Nanobody recognition of a PepSY domain-containing protein

An aspartate on an acidic helix marks this site on a PepSY domain-containing protein from Xanthomonadaceae. Its carboxylate can accept hydrogen bonds and pair with a positive charge, while a leucine one turn away offers a nonpolar surface.

Target sequence: MKSLCAGAALGLAVAAAPAAADPSNKWRIEISSDADSAGTIVFELLPVGGEPIAVAVQVPDETDENDVADLIRDTMEAQLAGRYSVEVDDGEDVLVKKLDGAADFDLRVRESTVADLGINLDRE

Starting nanobody: EVQLVESGGGLVQAGGSLGLSCSASGLIFKSYNMGWYRQAPGKQREFVARIYTNGITIYADTVKGRFTISRDNAKNTVYLQMNSLKPEDTAVYYCSSHRSGSPDYWGQGTLVTVSS

The two are predicted to dock like this:
């Protein structure tokens, strides 16, 4: 007797309509500081007309910004290969680009528990 | 001159195992993150695994649970143990080294063929 928690449908619809930035075919993630604590950064990638994809990046304590970028790139590549390309640019920036056949997408930091880490997202 | 030299490739039946090694020279090995990539015919090179200087490892989802990357800093060598091999693992496997502020270095590759 559970099924109806159709409330799931109610509550979750709200989460699916975040204050979305404009979708793009390419996003830049800029890391501007070292990680001062261990933690997790959760990115949410939302393709137009698709379901959100969460990518959780584990960051150790005392990780410098270039290594944070490397961890983000490797974690995203490990999960998104075939649909998106992910590269490090300039040491501390990560470029996420859709591949042919993928939709434009929105990208957000859904949460981060890494203390004092500077993260900025720009559409390109 | 930096050199990365892969070895251990060959022909193996599906379900089998194979271990790759990559010996590095000309760099301070312990200061580099080391990785493996692969390229199947007609496809773009894809990430397989990386081991960081602090020991953290990241694996492509297509190989998690089957492949293990490890390093031995005393021997300047990074390893990729591949278990439960599938025909889709057939590729040229490349060793790579990465350190921010330095060029990436690549080996010439070793061919792994997995037959059914």
């Amino acid at each position: 007797m559970k099924s109806l928690c159709a409330g799931a449908a109610l509550g979750l619809a709200v989460a699916a309509a975040p204050a979305a930035a404009d979708p793009s075919n390419k996003w830049r993630i800029e890391i501007s500081s070292d990680a001062d604590s261990a933690g997790t950064i959760v990115f949410e990638l939302l393709p137009v007309g698709g379901e959100p994809i969460a990518v959780a990046v584990q960051v150790p304590d005392e990780t410098d910004e270039n290594d944070v970028a490397d961890l983000i790139r490797d974690t995203m590549e490990a999960q998104l290969a075939g649909r998106y390309s992910v590269e490090v640019d300039d040491g501390e920036d990560v470029l996420v680009k859709k591949l042919d056949g993928a939709a434009d997408f929105d990208l957000r930091v859904r949460e981060s528990t890494v203390a004092d880490l500077g993260i900025n997202l720009d559409r390109e | 001159e930096v050199q990365l030299v892969e070895s251990g490739g060959g022909l193996v039946q599906a379900g089998g195992s194979l271990g790759l090694s990559c010996s590095a020279s000309g760099l301070i090995f312990k200061s580099y993150n080391m990785g493996w990539y692969r390229q199947a015919p007609g496809k773009q090179r894809e990430f397989v695994a990386r081991i960081y200087t602090n020991g953290i490892t990241i694996y492509a989802d297509t190989v998690k649970g089957r492949f293990t990357i490890s390093r031995d800093n005393a021997k300047n060598t990074v390893y990729l143990q591949m278990n439960s091999l599938k025909p889709e693992d057939t590729a040229v496997y490349y060793c790579s080294s990465h350190r921010s502020g330095s060029p990436d270095y690549w080996g010439q590759g070793t061919l792994v063929t997995v037959s059914s």

All structures and effects on binding described here come from prediction, not from measurement. Residues are numbered sequentially along each chain, rather than by an antibody convention.

The aspartate is the target's Asp74, and its helix runs through Asn66, Asp67, Asp70, Leu71, Arg73, Glu77 and Ala78. The nanobody meets it with CDR2, CDR3 and part of the framework. Every mutation is made in the nanobody and compared with the baseline, the best design up to that point.

Trial 1. In CDR2, Arg50 goes to Trp and Tyr52 to Gln. Arg50 forms a salt bridge with the target's Asp74, despite lying near the like-charged Arg73. Tyr52 rests against the target's Asp70 and Leu71, hydrogen bonding to their backbone and to Asp74. The pair is computed to be strongly unfavorable. No reliable pose emerges, plausibly because Asp74 loses its charged partner and Leu71 its aromatic cover.

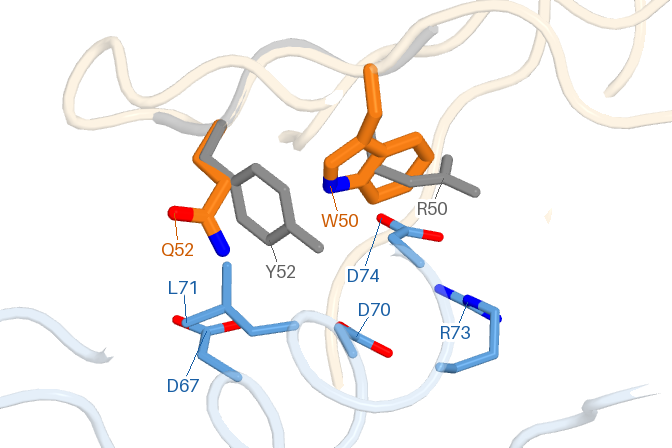
Arg50 to Trp and Tyr52 to Gln, laid onto the baseline pose near Asp70, Leu71, Arg73 and Asp74, with old side chains gray, new ones orange and target residues blue. In every panel, a dashed line is a polar contact in that particular model; the text counts only contacts that most of the models share.

Trial 2. Tyr52 to Trp enlarges the ring on the helix, while Asn54 to Val replaces a CDR2 residue that only grazes the target's Pro60. The result is computed to be unfavorable. Trp52 keeps a hydrogen bond to Asp74 and extends its packing to Asp67, but loses the backbone bonds; Val54 still only grazes Pro60. The nanobody's Phe47, Ile58 and Ser100 also lose packing, suggesting that the larger ring may disturb the fit.

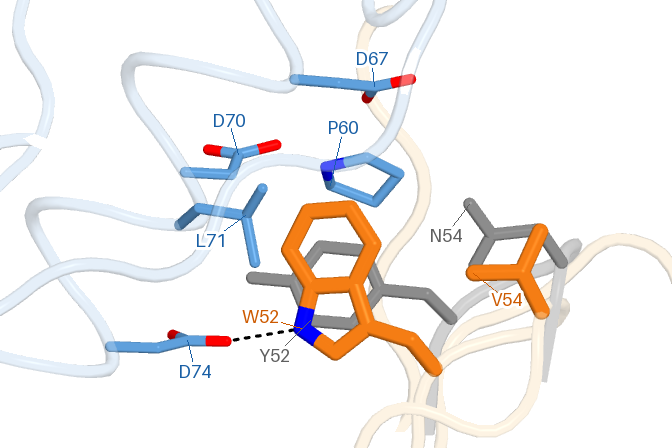
Tyr52 to Trp and Asn54 to Val, with the target's Pro60, Asp67, Asp70, Leu71 and Asp74.

Trial 3. Asn33 to Tyr in CDR1 accompanies Tyr59 to Ile in CDR2. Asn33 just brushes the target's Asp67 and Asp70, as Tyr59 does Ala78. Together they are computed to be highly unfavorable, and the docking becomes uncertain. Such light contacts do not explain the loss, though a ring at 33 might crowd the helix.

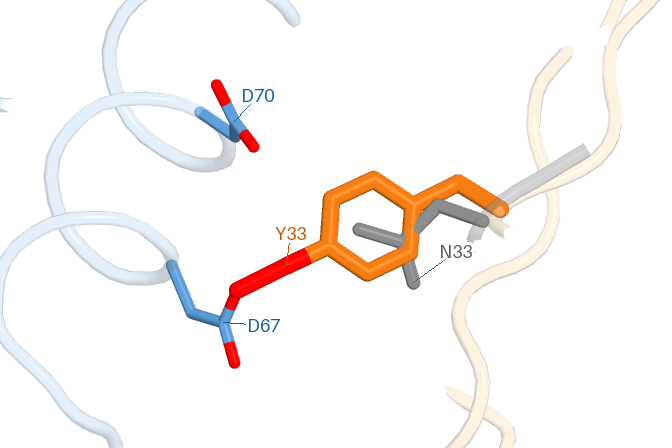
Asn33 to Tyr beside the target's Asp67 and Asp70.

Trial 4. Arg50 to Lys alters the salt bridge partner of Asp74, and Ser100 to Asp changes a CDR3 residue that touches and hydrogen bonds to the target's Asn66. This combination is computed to be very unfavorable, with no dependable pose. Lysine keeps the charge but lacks arginine's broad guanidinium group, and Asp100 brings negative charge toward an acidic surface. Either could be responsible.

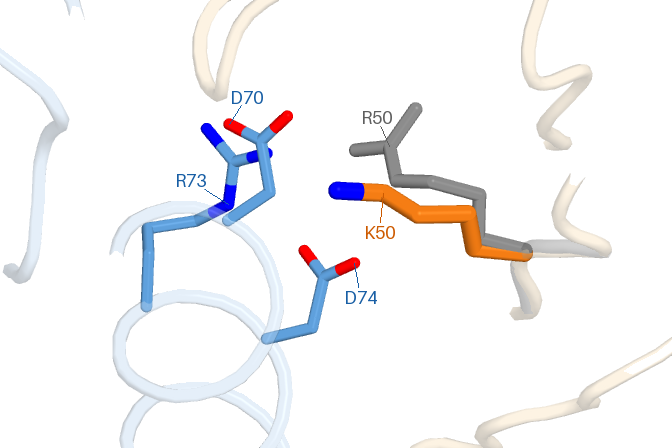
Arg50 to Lys, laid onto the baseline pose near the target's Asp70, Arg73 and Asp74.

Trial 5. Ile58, which lies against the target's Leu71 and Asp74, becomes Val. His98 in CDR3, which hydrogen bonds to the target's Asp70, becomes Asn. A large unfavorable effect is computed, and the complex has no well-defined arrangement. Both side chains are smaller and may fall short of their partners.

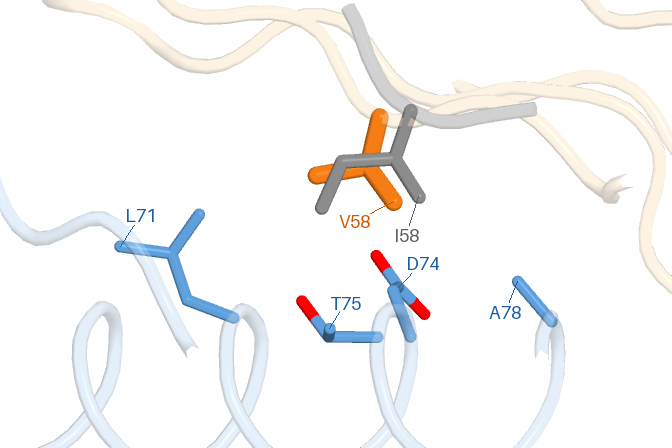
Ile58 to Val beside the target's Leu71, Asp74, Thr75 and Ala78.

Trial 6. His98 to Thr, made alone, changes the residue bonded to Asp70. It is computed to be strongly unfavorable. No convincing pose remains. Threonine can donate a hydrogen bond, but its hydroxyl sits close to the backbone and probably cannot reach as the imidazole does.

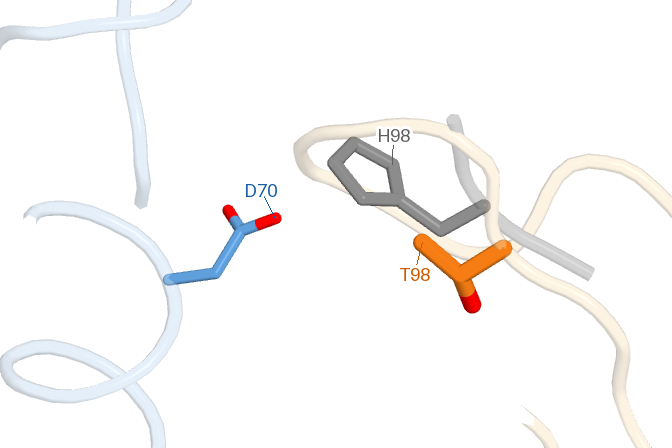
His98 to Thr near the target's Asp70.

Trial 7. Arg50 to Lys returns at the Asp74 salt bridge, now with Ser100 to Phe at the Asn66 contact. The computed effect is markedly unfavorable, leaving the nanobody without a trustworthy placement. Phenylalanine is bulky and cannot supply serine's hydrogen bond, but the accompanying lysine prevents a separate verdict.

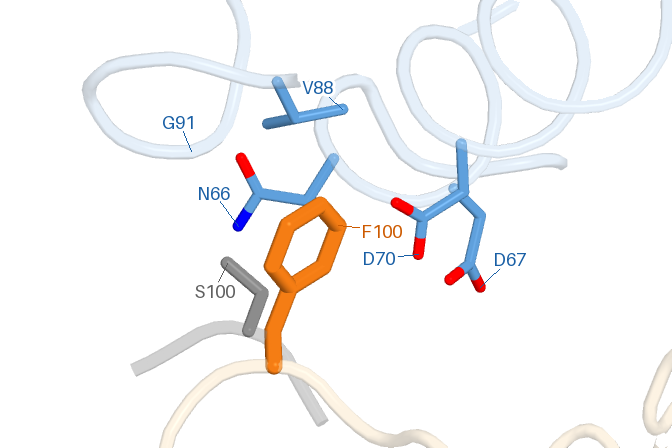
Ser100 to Phe among the target's Asn66, Asp67, Asp70, Val88 and Gly91.

Trial 8. Ile58 to Val trims the side chain over Leu71 and Asp74, while Ser100 to Tyr places a ring where serine meets Asn66. These mutations are computed to be very unfavorable, and the pose is unresolved. Tyrosine carries its hydroxyl much farther out than serine, so misplaced bonding, thinner packing at 58 or both may contribute.

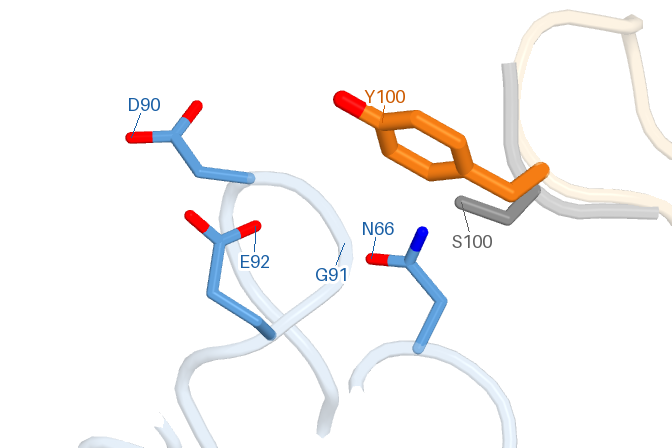
Ser100 to Tyr near the target's Asn66, Asp90, Gly91 and Glu92.

Trial 9. Tyr52 to His and His98 to Asn change residues that both hydrogen bond to Asp70, through its backbone in the case of Tyr52. The outcome is computed to be heavily unfavorable, with no credible docking. Both replacements are polar but shorter, suggesting that polarity is insufficient without the necessary reach.

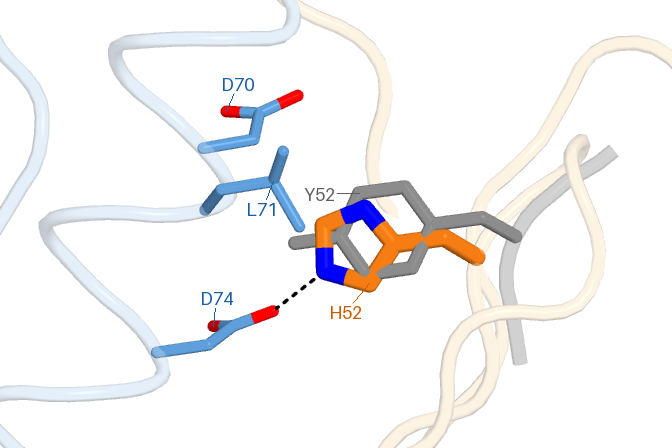
Tyr52 to His beside the target's Asp70, Leu71 and Asp74.

Trial 10. Tyr52 to Phe removes only the hydroxyl from the ring that meets Asp70, Leu71 and Asp74. This is computed to be strongly unfavorable, and no settled pose is found. The ring could still pack, so lost hydrogen bonding is the likely cause. That fits trial 2, where tryptophan keeps both a bond to Asp74 and a defined pose.

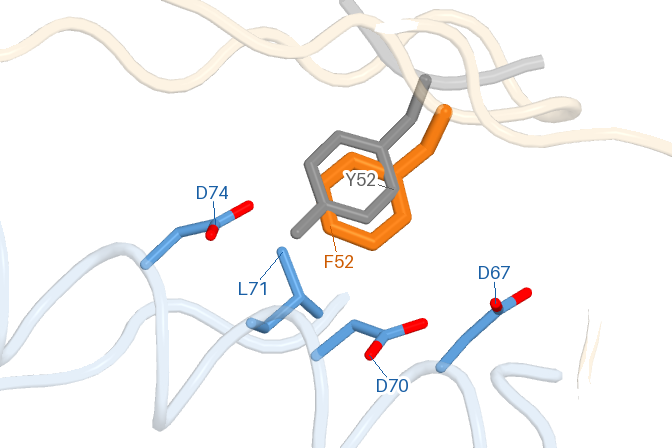
Tyr52 to Phe with the target's Asp67, Asp70, Leu71 and Asp74.

Trial 11. Ser100 to Thr adds a methyl group to the residue bonded to Asn66. The addition is computed to be highly unfavorable, leaving the binding mode uncertain. Since the hydroxyl remains, the branch may crowd the contact or reshape CDR3. A need for small size would also fit the Asp, Phe and Tyr variants.

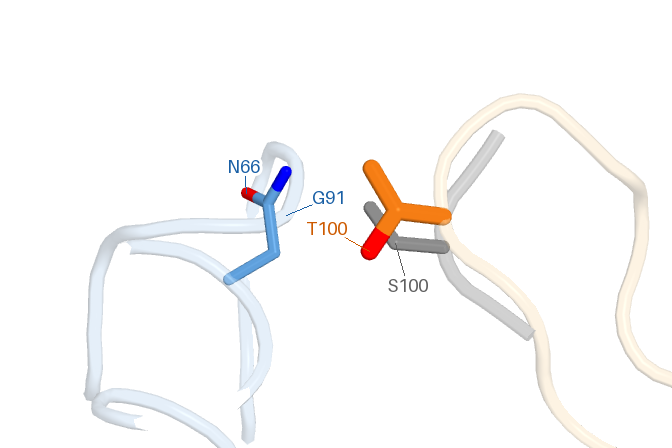
Ser100 to Thr near the target's Asn66 and Gly91.

Trial 12. Asn33 to Leu changes the light contact with Asp67 and Asp70, and Tyr52 to Trp again replaces the ring over Asp70 and Leu71. A sharply unfavorable result is computed, without a reliable pose. Trp52 retains a pose when paired with Val54, so Leu33 may add a penalty by setting a nonpolar group beside carboxylates.

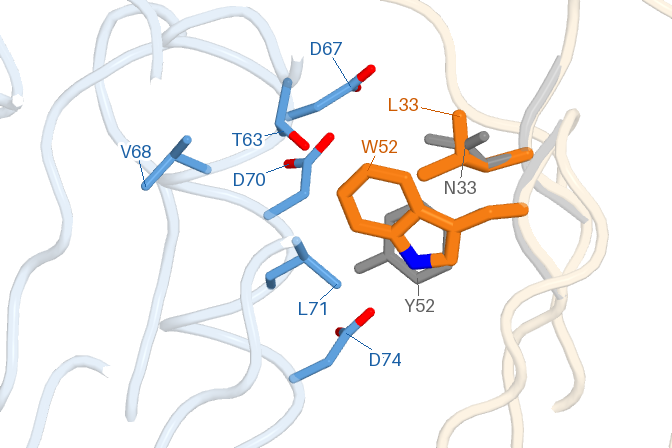
Asn33 to Leu and Tyr52 to Trp, laid onto the baseline pose near the target's Asp67, Asp70, Leu71 and Asp74.

Trial 13. Ile58 to Leu shifts the branch point of the side chain on Leu71 and Asp74, and His98 to Arg lengthens the partner of Asp70. The pair is computed to be very unfavorable, and its placement is indeterminate. Arginine suits a carboxylate in charge, so its length or the altered shape at 58 may be the obstacle.

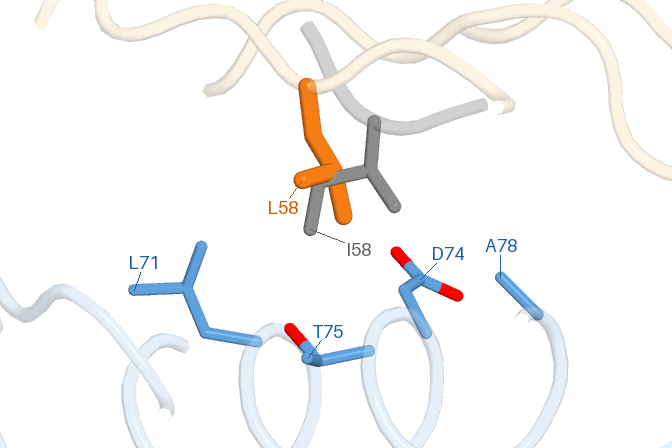
Ile58 to Leu beside the target's Leu71, Asp74, Thr75 and Ala78.

Trial 14. Asn54 to Met replaces the amide that only skims the target's Pro60. The mutation is computed to be favorable and enters the baseline. Met54 now packs against Pro60, probably because its flexible, nonpolar chain reaches a ring that asparagine and valine scarcely meet.

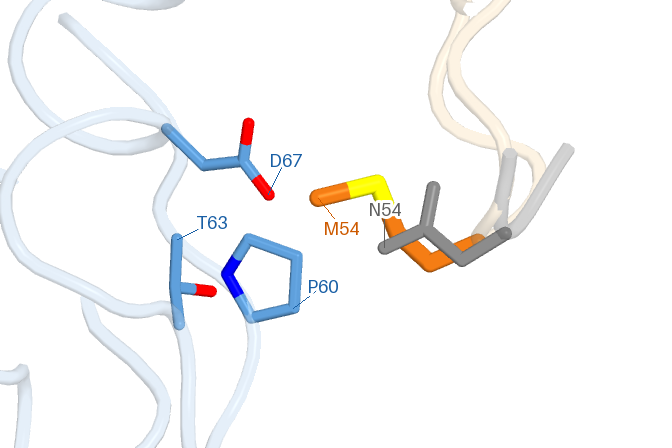
Asn54 to Met with the target's Pro60, Thr63 and Asp67.

Trial 15. Arg50 to Gln and Tyr52 to Lys change the residues that form the salt bridge and hydrogen bond to Asp74. On the Met54 baseline, they are computed to be strongly unfavorable. No stable docking is predicted. Moving the positive charge to 52 apparently cannot make up for the lost guanidinium and aromatic ring.

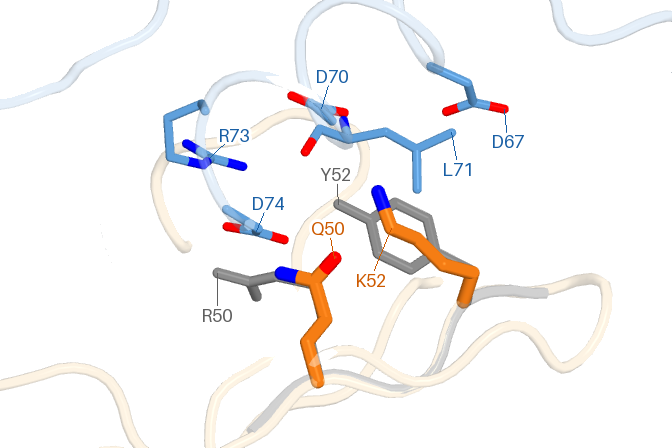
Arg50 to Gln and Tyr52 to Lys, laid onto the baseline pose near the target's Asp70, Leu71, Arg73 and Asp74.

Trial 16. Arg50 to Tyr removes the charge facing Asp74, and Met54 to Glu puts a carboxylate at the Pro60 contact. The computed outcome is decidedly unfavorable, by a wide margin, and the pose is doubtful. Both mutations make the nanobody more negative, which likely suits this acidic helix poorly.

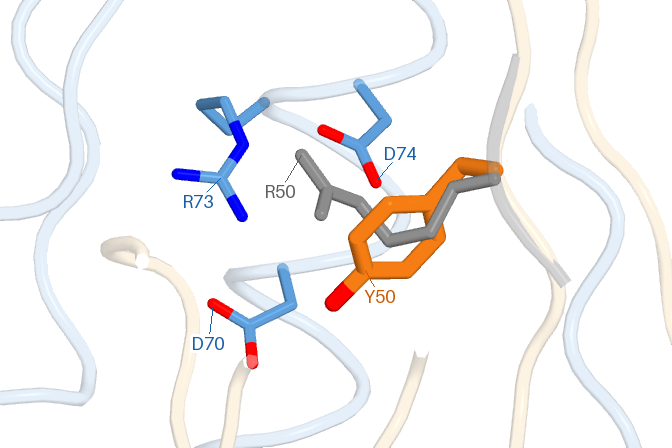
Arg50 to Tyr, laid onto the baseline pose near the target's Asp70, Arg73 and Asp74.

Trial 17. Met34 to Gly in CDR1 and Thr53 to Ser in CDR2 shrink residues that have no persistent contact with the target. The pair is computed to be favorable and joins Met54 in the baseline. Neither new residue engages the target steadily, but Ser100 gains packing on Asp67 and hydrogen bonds to Asp67 and Asp70. The loops may settle differently, although neither mutation can be credited alone.

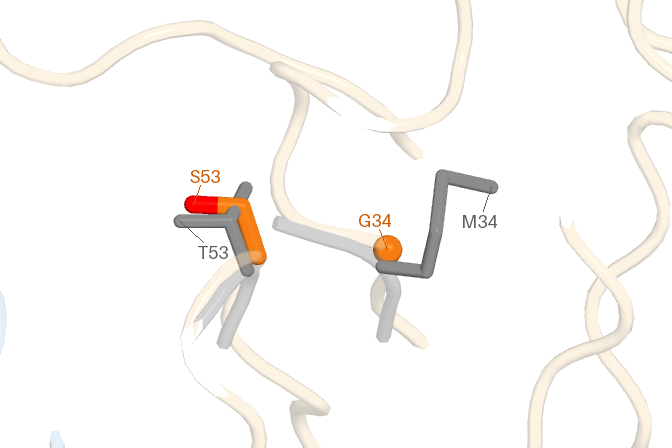
Met34 to Gly and Thr53 to Ser, with no target residue close enough to be drawn.

Trial 18. Ile56 to Met and Thr57 to Ile alter adjacent CDR2 residues. In the baseline, Ile56 rests on the target's Pro60 and Leu71, while Thr57 makes no lasting contact. The change is computed to be favorable and is kept. Met56 retains those contacts and also reaches the target's Gln58; Ile57 has no steady partner, and Tyr52 loses its bond to the Leu71 backbone. Broader packing is a plausible benefit, though the mutations are not separated.

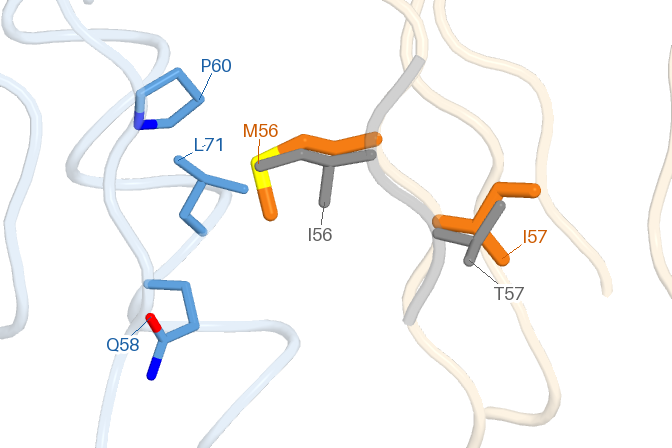
Ile56 to Met and Thr57 to Ile, with the target's Gln58, Pro60 and Leu71.

The best design overall carries Gly34, Ser53, Met54, Met56 and Ile57. Its binding is predicted to be far better than at the start, with a confidently modelled interface in which Met54 now lies against Leu71.

Final nanobody: EVQLVESGGGLVQAGGSLGLSCSASGLIFKSYNGGWYRQAPGKQREFVARIYSMGMIIYADTVKGRFTISRDNAKNTVYLQMNSLKPEDTAVYYCSSHRSGSPDYWGQGTLVTVSS

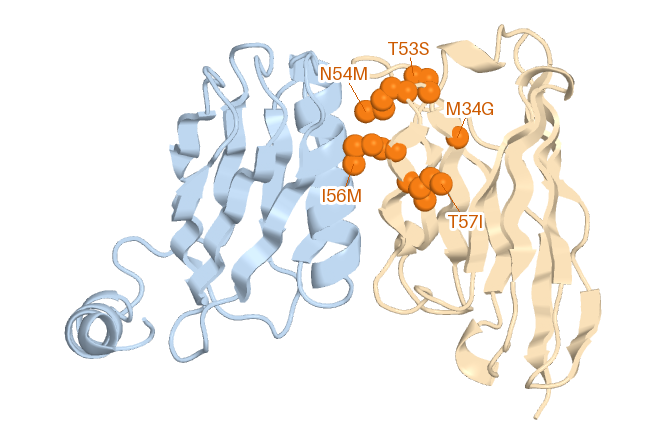
The whole final complex, with the target pale blue, the nanobody pale orange and side chains that differ from the start as orange spheres.

The predictions favor a precisely fitted polar core on this target. In the nanobody, that means Arg50 pairing with Asp74, Tyr52 supplying both a ring and a hydroxyl, His98 reaching Asp70, and a small Ser100 among Asn66, Asp67 and Asp70. Ile58 covers Leu71 and Asp74, while framework residues Phe47 and Asp61, never varied, provide packing and a backbone bond toward Ala78. The evidence is most direct at 52, 98 and 100, since 50 and 58 change only in pairs.

Room for predicted gains lies at the edge, where flexible, nonpolar side chains at 54 and 56 meet the target's Gln58, Pro60 and Leu71, and in supporting loop positions. The predictions argue against removing the hydroxyl at 52, shortening 98 or enlarging 100 and, less directly, against replacing Arg50 or Ile58, adding bulk at 33 or bringing negative charge toward the helix.